# Side-chain replacements in a nanobody modelled against a Flavobacteriales plasmid stabilization protein

The site studied on the plasmid stabilization system protein from Flavobacteriales posed a problem of mixed chemistry. Its largely helical surface set aromatic and aliphatic side chains beside both acidic and basic ones, so a binder had to cover nonpolar groups while accommodating charges of either sign. All structures and effects on binding were computed, not measured.

Target sequence: MRYNLVILDQAQEEINQAYKYYLEISFSVMKSFDDQLEKAYQSLETNPFFQFRYKRLRALPFKSFPYMIFFDINEEEKVVYIYSVFNTNQSPEKYPDR

Starting nanobody: QVQLVESGGGLVQPGGRLRLSCAASGFTFGIVATQWYRQSPGTERELVAAIASVDDITDYGDSVKGRFTISRDNAKTTVYLEMNSLKPEDTATYYCSALQFGRDYWGRGTQVTVSS

The predicted pose of the binder on its target:
């Protein structure tokens, strides 16, 4: 069973900001972040049923970076909506409002 | 459909120069970075050069630093690799790769042969 991913506007901007941040360290670090994002996508595409973390959204943490993916599932359409790729160094008060 | 098309490869003498192009189309989101890799038969794929869309930050493999230059078209649809002072060891298939939000896309490659 495979889900399609839809990366919503807030998540796109957050990913762009993460790329900019890590690229200032090095291209290699930015590529490592990108690889972790790809692995997270693979997990969501194959089995997105992670425990709810905040209101209606589910969450998937990165293993090596301080980020968490907030998402929701449309089972009828087989689509995972990625609402946020959240930097966990921020206050939980800034979690996406879904 | 996302497509990356490399061009500009060919046969050139040692000390010569070539310009490779990577034309991108079909991307619905912005490309984060474009990279050139190369591979000779029996070897692992090797990073040659990379350019980020943010501030055109670049990176180069040690063996090509100072001889190759990566650049991006202002229209942001084509990335170039200027190869100067070419050596026989630069002989390889050159591949373009684009990063977009955790997805890697690859072209089919273009052959560069440096020989007398």
């Amino acid at each position: 069973m495979r889900y399609n991913l839809v990366i919503l506007d807030q998540a796109q901007e957050e990913i762009n900001q993460a790329y900019k941040y890590y690229l200032e360290i090095s291209f290699s670090v930015m590529k490592s972040f990108d690889d972790q994002l790809e692995k997270a996508y693979q997990s969501l595409e194959t089995n997105p049923f992670f425990q709810f973390r905040y209101k209606r959204l589910r969450a998937l943490p990165f293993k090596s970076f301080p980020y968490m993916i907030f998402f929701d599932i449309n089972e009828e359409e087989k689509v995972v909506y990625i609402y946020s790729v959240f930097n966990t160094n921020q206050s939980p008060e800034k979690y996406p409002d879904r | 459909q996302v497509q990356l098309v490399e061009s500009g490869g060919g046969l050139v003498q040692p000390g010569g120069r070539l310009r490779l192009s990577c034309a991108a189309s079909g991307f619905t989101f912005g490309i984060v970075a474009t990279q050139w890799y190369r591979q000779s038969p029996g070897t692992e794929r090797e990073l040659v050069a990379a350019i980020a869309s943010v501030d055109d930050i670049t990176d180069y493999g040690d063996s090509v630093k100072g001889r190759f230059t990566i650049s991006r078209d202002n229209a942001k649809t084509t990335v170039y690799l200027e190869m100067n002072s070419l050596k026989p060891e630069d002989t390889a298939t050159y591949y373009c790769s684009a990063l977009q939000f955790g997805r890697d896309y690859w072209g089919r490659g273009t052959q560069v042969t440096v020989s007398s």

Numbering runs sequentially along each chain rather than by an antibody scheme. In the starting model, the nanobody's CDR1 and CDR2 loops lay against target Gln12, Tyr19, Lys20, Leu23 and Phe27, while CDR3 reached from target Gln12 to Glu45. Every replacement was made in the nanobody, and each step was built on and compared with the best design so far.

Step 1. Aspartate in place of Gln35 in CDR1 was predicted to diminish binding. The glutamine had rested against target Phe27, whereas the variant could not be placed reliably. In this setting, a shorter, charged side chain may have been a poor neighbour for the ring. The starting design was kept.

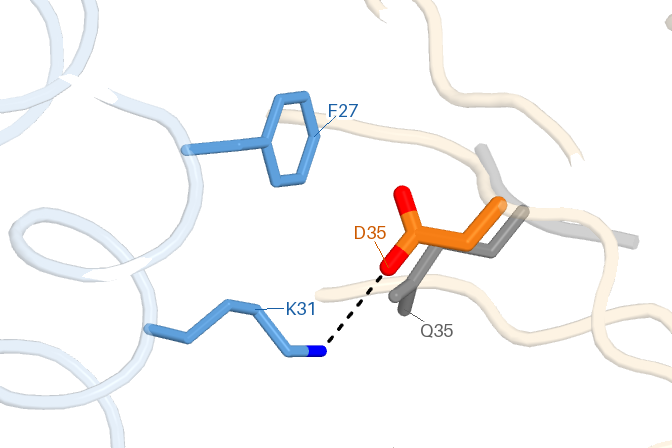
Aspartate in place of Gln35 near target Phe27 and Lys31, with the old side chain gray, the new one orange and target residues blue. Each close-up shows one of several predicted models, with close polar atoms joined by dashes; some don't hold up in repeat predictions, and the text doesn't count them.

Step 2. Glycine in place of Leu99 in CDR3 was predicted to be strongly deleterious. Leucine had lain against target Met30, Lys31 and Asp34, and without it the binding geometry became uncertain. Glycine probably left that surface uncovered and loosened the loop.

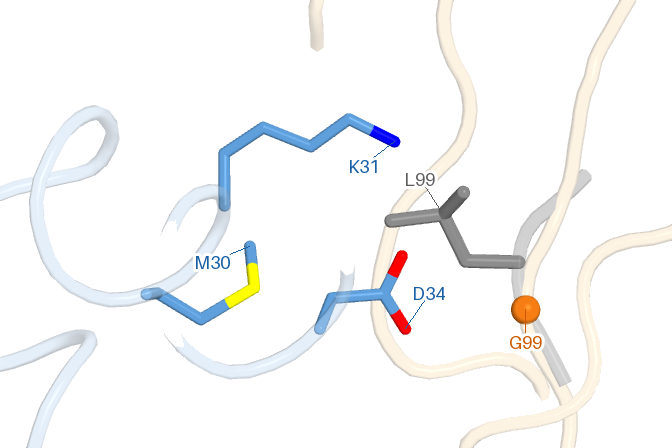
Glycine in place of Leu99, with target Met30, Lys31 and Asp34.

Step 3. Valine in place of Ile57 in CDR2 was predicted to boost binding. Isoleucine had met only target Leu23, but valine also reached Lys20 and Glu24, suggesting that the smaller side chain let the loop settle closer. Elsewhere, nanobody Ala33 moved from target Phe27 to Met30, and nanobody Leu99 lost target Met30 and Lys31. Val57 was carried forward.

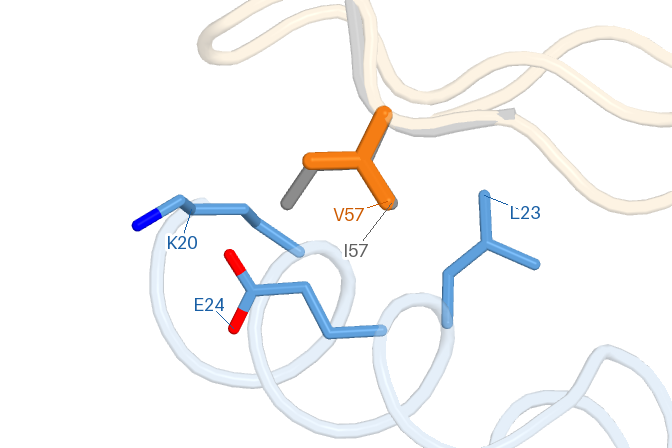
Valine in place of Ile57, with the old binder laid onto the new pose beside target Lys20, Leu23 and Glu24.

Step 4. With valine in place of Thr34 in CDR1, predicted binding diminished. Neither side chain touched the target consistently, but nanobody Ala33, Ala50 and Val54 lost contact with target Met30, Leu23 and Asn16, respectively. Removing the hydroxyl may have altered how the loops were supported.

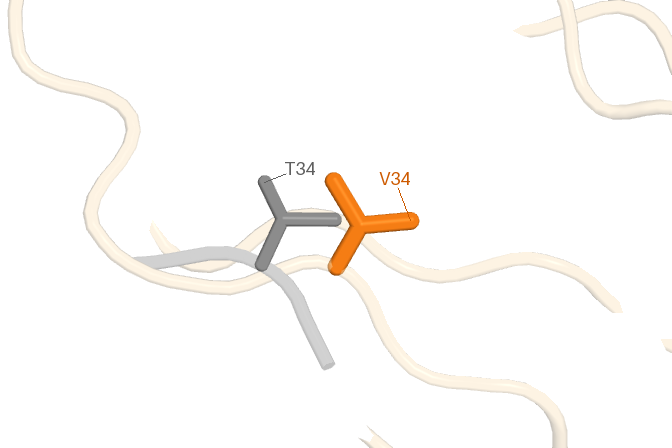
Valine in place of Thr34, with no target residue close enough to be drawn.

Step 5. Phenylalanine in place of Thr58 in CDR2 was predicted to be deleterious. Threonine had grazed target Leu23, and the ring found no steady partner. Nanobody Ala50 and Val54 again parted from target Leu23 and Asn16, so the added bulk may have disturbed the loop.

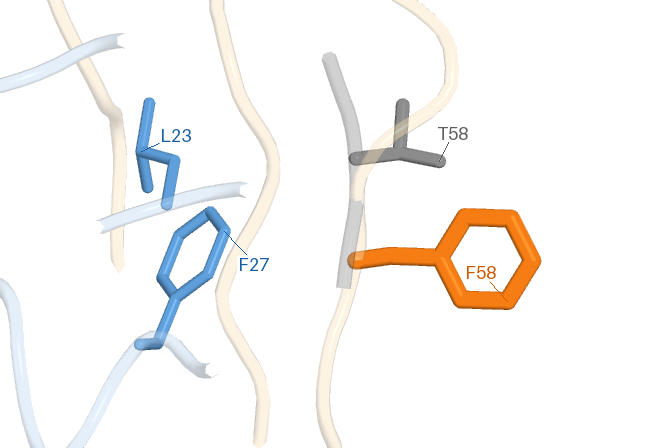
Phenylalanine in place of Thr58, with target Leu23 and Phe27.

Step 6. Phenylalanine in place of Ala33 and aspartate in place of Gln35, both in CDR1, were together predicted to be beneficial. Alanine had reached only target Met30, whereas the ring spanned the hydrophobic patch of Tyr19, Leu23, Phe27 and Met30. Nanobody Asp35 left target Phe27 and formed a salt bridge with target Lys31. The pose shifted, giving nanobody Ile31 a backbone hydrogen bond to target Asn16 while nanobody Val32 lost its contacts. Given step 1, the value of aspartate apparently depended on its surroundings, although the two contributions were not separated. Both replacements were carried forward.

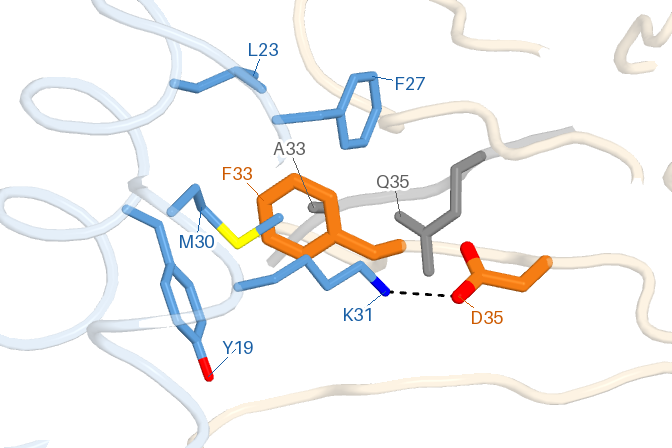
Phenylalanine in place of Ala33 and aspartate in place of Gln35, with target Tyr19, Leu23, Phe27, Met30 and Lys31.

Step 7. Arginine in place of Gly30, with valine in place of Phe33, was predicted to diminish binding sharply. Like the glycine, the arginine only brushed target Asn16. Valine retained just target Met30 from the hydrophobic patch, and nanobody Ile31 lost its hydrogen bond. Reduced coverage of the patch was a plausible cause, though arginine may have contributed.

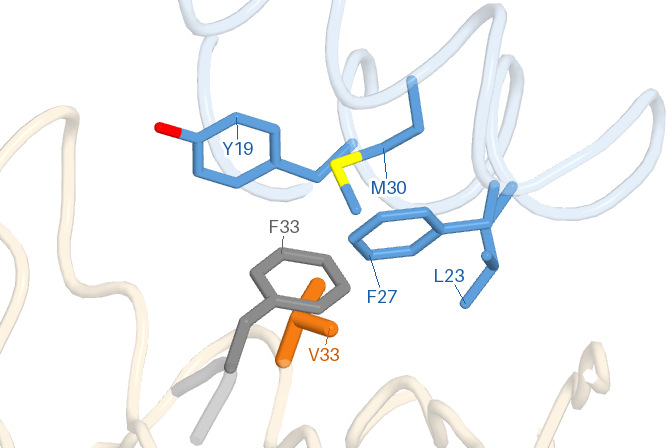
Valine in place of Phe33, with target Tyr19, Leu23, Phe27 and Met30.

Step 8. Serine in place of Asp35, with methionine in place of Leu99, was predicted to be deleterious. Methionine added target Tyr19 and Met30 to the existing Asp34 contact, and nanobody Gly102 gained a backbone hydrogen bond to target Asp34. Serine, however, could not form the salt bridge to target Lys31, a loss that may have outweighed those gains.

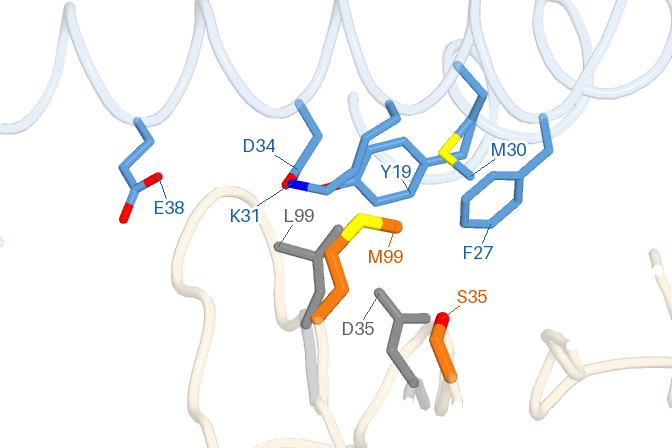
Methionine in place of Leu99 and serine in place of Asp35, with target Tyr19, Met30, Lys31 and Asp34.

Step 9. Threonine in place of Arg103 in CDR3 was predicted to diminish binding greatly. Arginine had lain along target Tyr41 and paired with Glu45, and the variant had no dependable pose. Threonine presumably lacked both the reach and the charge for that role.

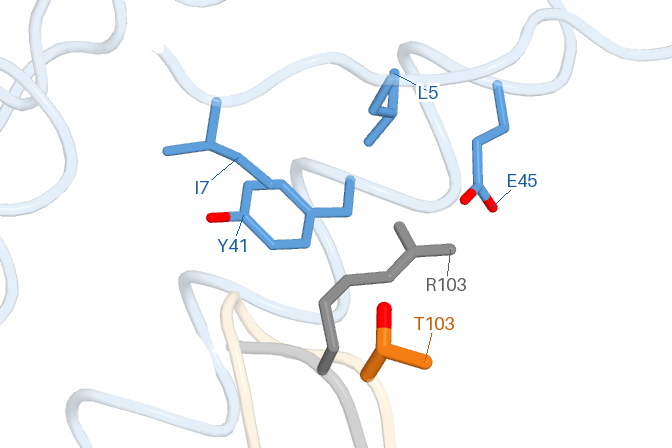
Threonine in place of Arg103, laid onto the earlier pose near target Tyr41 and Glu45.

Step 10. Methionine in place of Ala50 in CDR2 and tryptophan in place of Phe101 in CDR3 were jointly predicted to be strongly deleterious. Methionine still met target Phe27, and tryptophan kept target Gln12, Ile15 and Asn16 and the backbone hydrogen bond to Tyr41. The contacts did not explain the result, though either larger residue could have caused crowding.

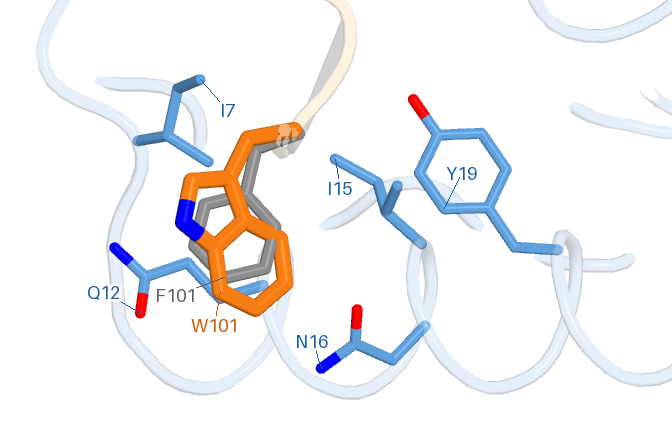
Tryptophan in place of Phe101, with target Gln12, Ile15 and Asn16.

Step 11. Asparagine in place of Gly102 in CDR3 brought a large predicted loss of binding. The glycine backbone had hydrogen-bonded to target Tyr19, and the variant could not be positioned with confidence. This close approach may have left no room for a side chain.

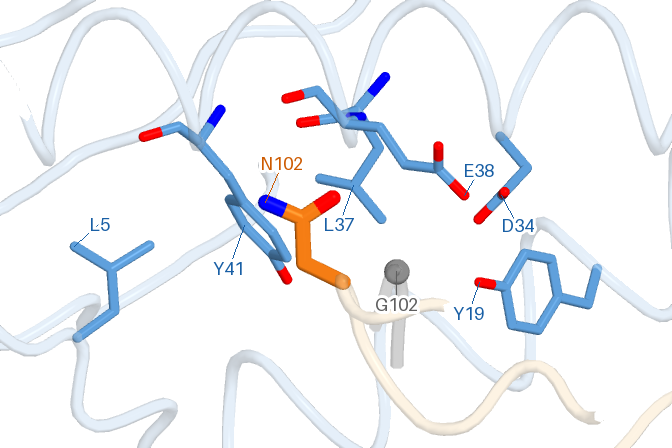
Asparagine in place of Gly102, laid onto the earlier pose near target Tyr19, Asp34, Leu37, Glu38 and Tyr41.

Step 12. Histidine in place of Asp35 was predicted to diminish binding substantially. The salt bridge to target Lys31 disappeared, and the bulkier, mostly neutral histidine made no lasting contact. This single replacement supported the inference that an acid suited the position once nanobody Phe33 was present.

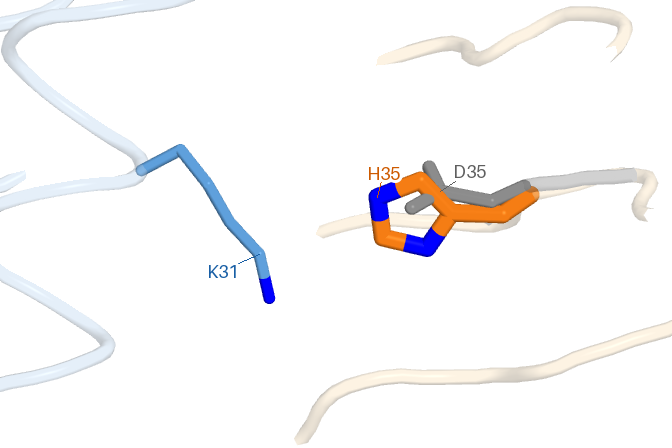
Histidine in place of Asp35, with target Lys31.

Step 13. Leucine in place of Phe101 was predicted to boost binding. It gave up target Asn16 but retained Gln12, Ile15 and the backbone hydrogen bond to Tyr41. No new contact accounted for the gain, although a compact aliphatic group may have fitted more easily than a ring. Leu101 was carried forward.

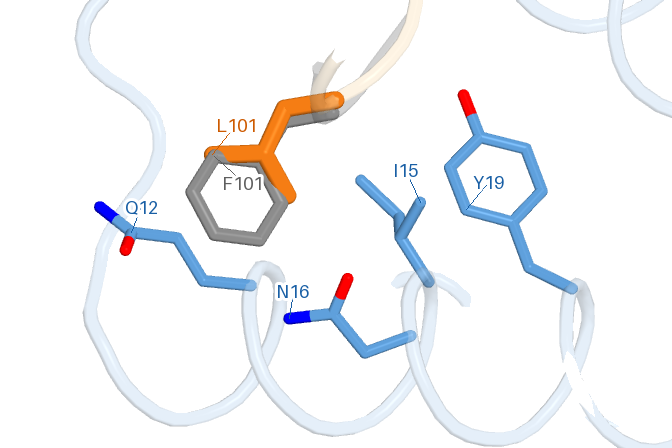
Leucine in place of Phe101, with target Gln12, Ile15 and Asn16.

Step 14. Leucine in place of Phe33, combined with serine in place of Asp104 in CDR3, was predicted to be highly deleterious. Leucine held target Phe27 and Met30 but not Tyr19 or Leu23, and nanobody Ile31 lost target Asn16. Serine removed a negative charge from beside target Asp34 and Glu38, but any relief of repulsion was evidently insufficient.

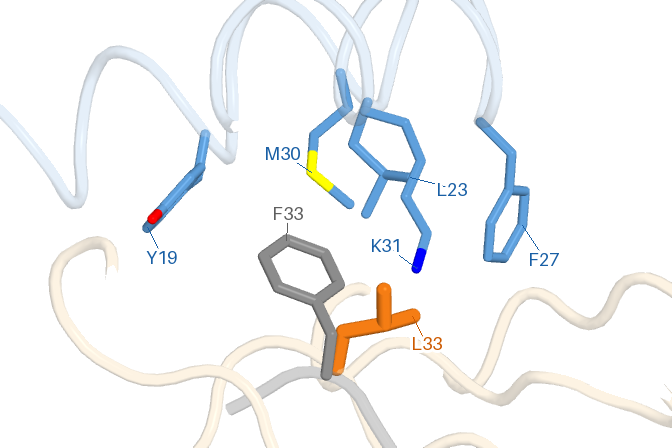
Leucine in place of Phe33, with target Tyr19, Leu23, Phe27 and Met30.

Step 15. With proline in place of Ile31 in CDR1, predicted binding fell steeply. Proline still touched target Asn16 but lost the backbone hydrogen bond and the contact with target Lys20, while nanobody Phe33 separated from target Phe27. Proline's rigid ring and missing amide hydrogen may both have mattered.

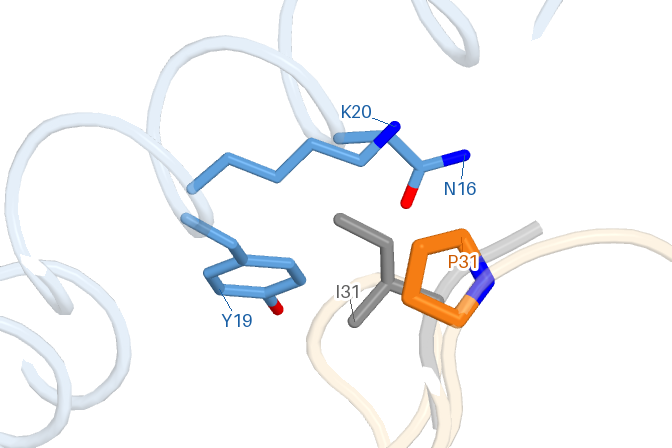
Proline in place of Ile31, with target Asn16, Tyr19 and Lys20.

Step 16. Isoleucine in place of Gly102 was predicted to diminish binding severely. No reliable pose remained to preserve the hydrogen bond to target Tyr19. Polar and nonpolar side chains had now fared alike here, suggesting a need for glycine's small size or backbone freedom.

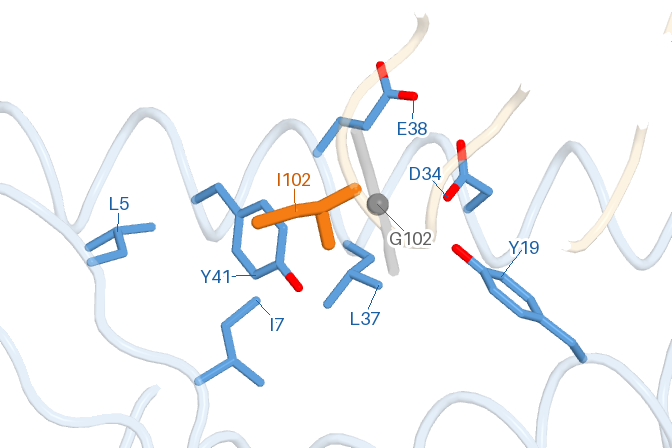
Isoleucine in place of Gly102, laid onto the earlier pose near target Tyr19, Asp34, Leu37, Glu38 and Tyr41.

Step 17. Leucine in place of Phe33, this time with isoleucine in place of Thr58, was predicted to be strongly deleterious. Nanobody position 58 stayed in marginal contact with target Phe27, while leucine again missed target Tyr19 and Leu23. The recurrence pointed to loss of the ring, although leucine was never tested alone.

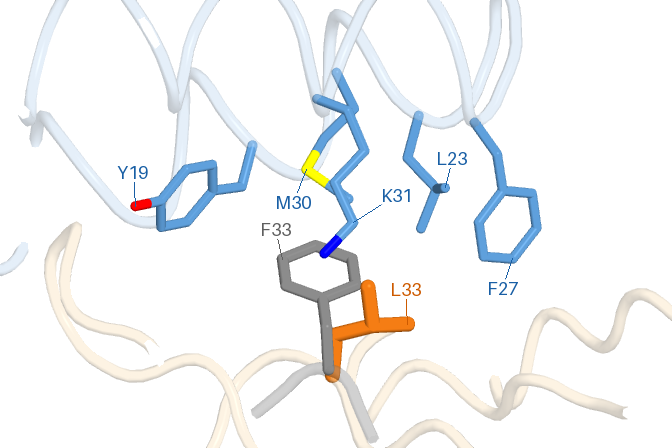
Leucine in place of Phe33, with target Tyr19, Leu23, Phe27, Met30 and Lys31.

Step 18. Glutamate in place of Asp59 in CDR2, with glycine in place of Arg103, was predicted to diminish binding markedly. Aspartate had adjoined target Phe27 and arginine had engaged target Tyr41 and Glu45, but the variant's placement was uncertain. Given step 9, losing arginine could have sufficed, leaving the effect of glutamate unresolved.

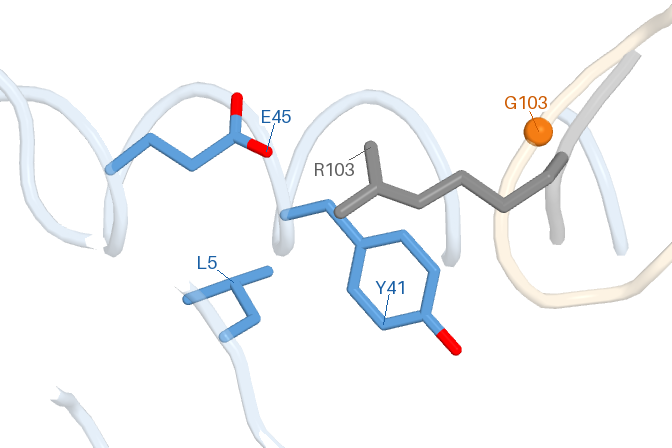
Glycine in place of Arg103, laid onto the earlier pose near target Tyr41 and Glu45.

The best design overall came from step 13 and carried Phe33, Asp35, Val57 and Leu101. It had a confidently modelled interface and was predicted to bind far better than the starting nanobody.

Final nanobody: QVQLVESGGGLVQPGGRLRLSCAASGFTFGIVFTDWYRQSPGTERELVAAIASVDDVTDYGDSVKGRFTISRDNAKTTVYLEMNSLKPEDTATYYCSALQLGRDYWGRGTQVTVSS

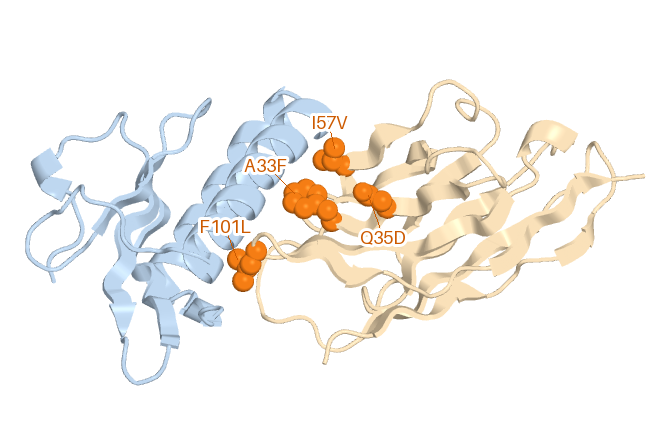
The final complex, with the target pale blue, the nanobody pale orange and side chains that differ from the start as orange spheres.

For this target, the predictions favored an aromatic ring at nanobody position 33, spanning target Tyr19, Leu23, Phe27 and Met30, together with an acid at position 35 facing target Lys31. Arginine at nanobody position 103 supplied a second salt bridge, to target Glu45. Moderately sized aliphatic residues suited the other packing sites, with valine at 57 against target Leu23, leucine at 99 against target Asp34 and leucine at 101 against target Gln12 and Ile15. Nanobody Ile31 and Gly102 provided backbone hydrogen bonds to target Asn16 and Tyr19.

The predictions argued against proline at nanobody position 31, glycine at 99, side chains at 102 and loss of the charge at 35 or 103. Designs with smaller residues in place of Phe33, added bulk at 58, or enlargement of both 50 and 101 also fared worse, as did valine in place of Thr34, away from the target surface.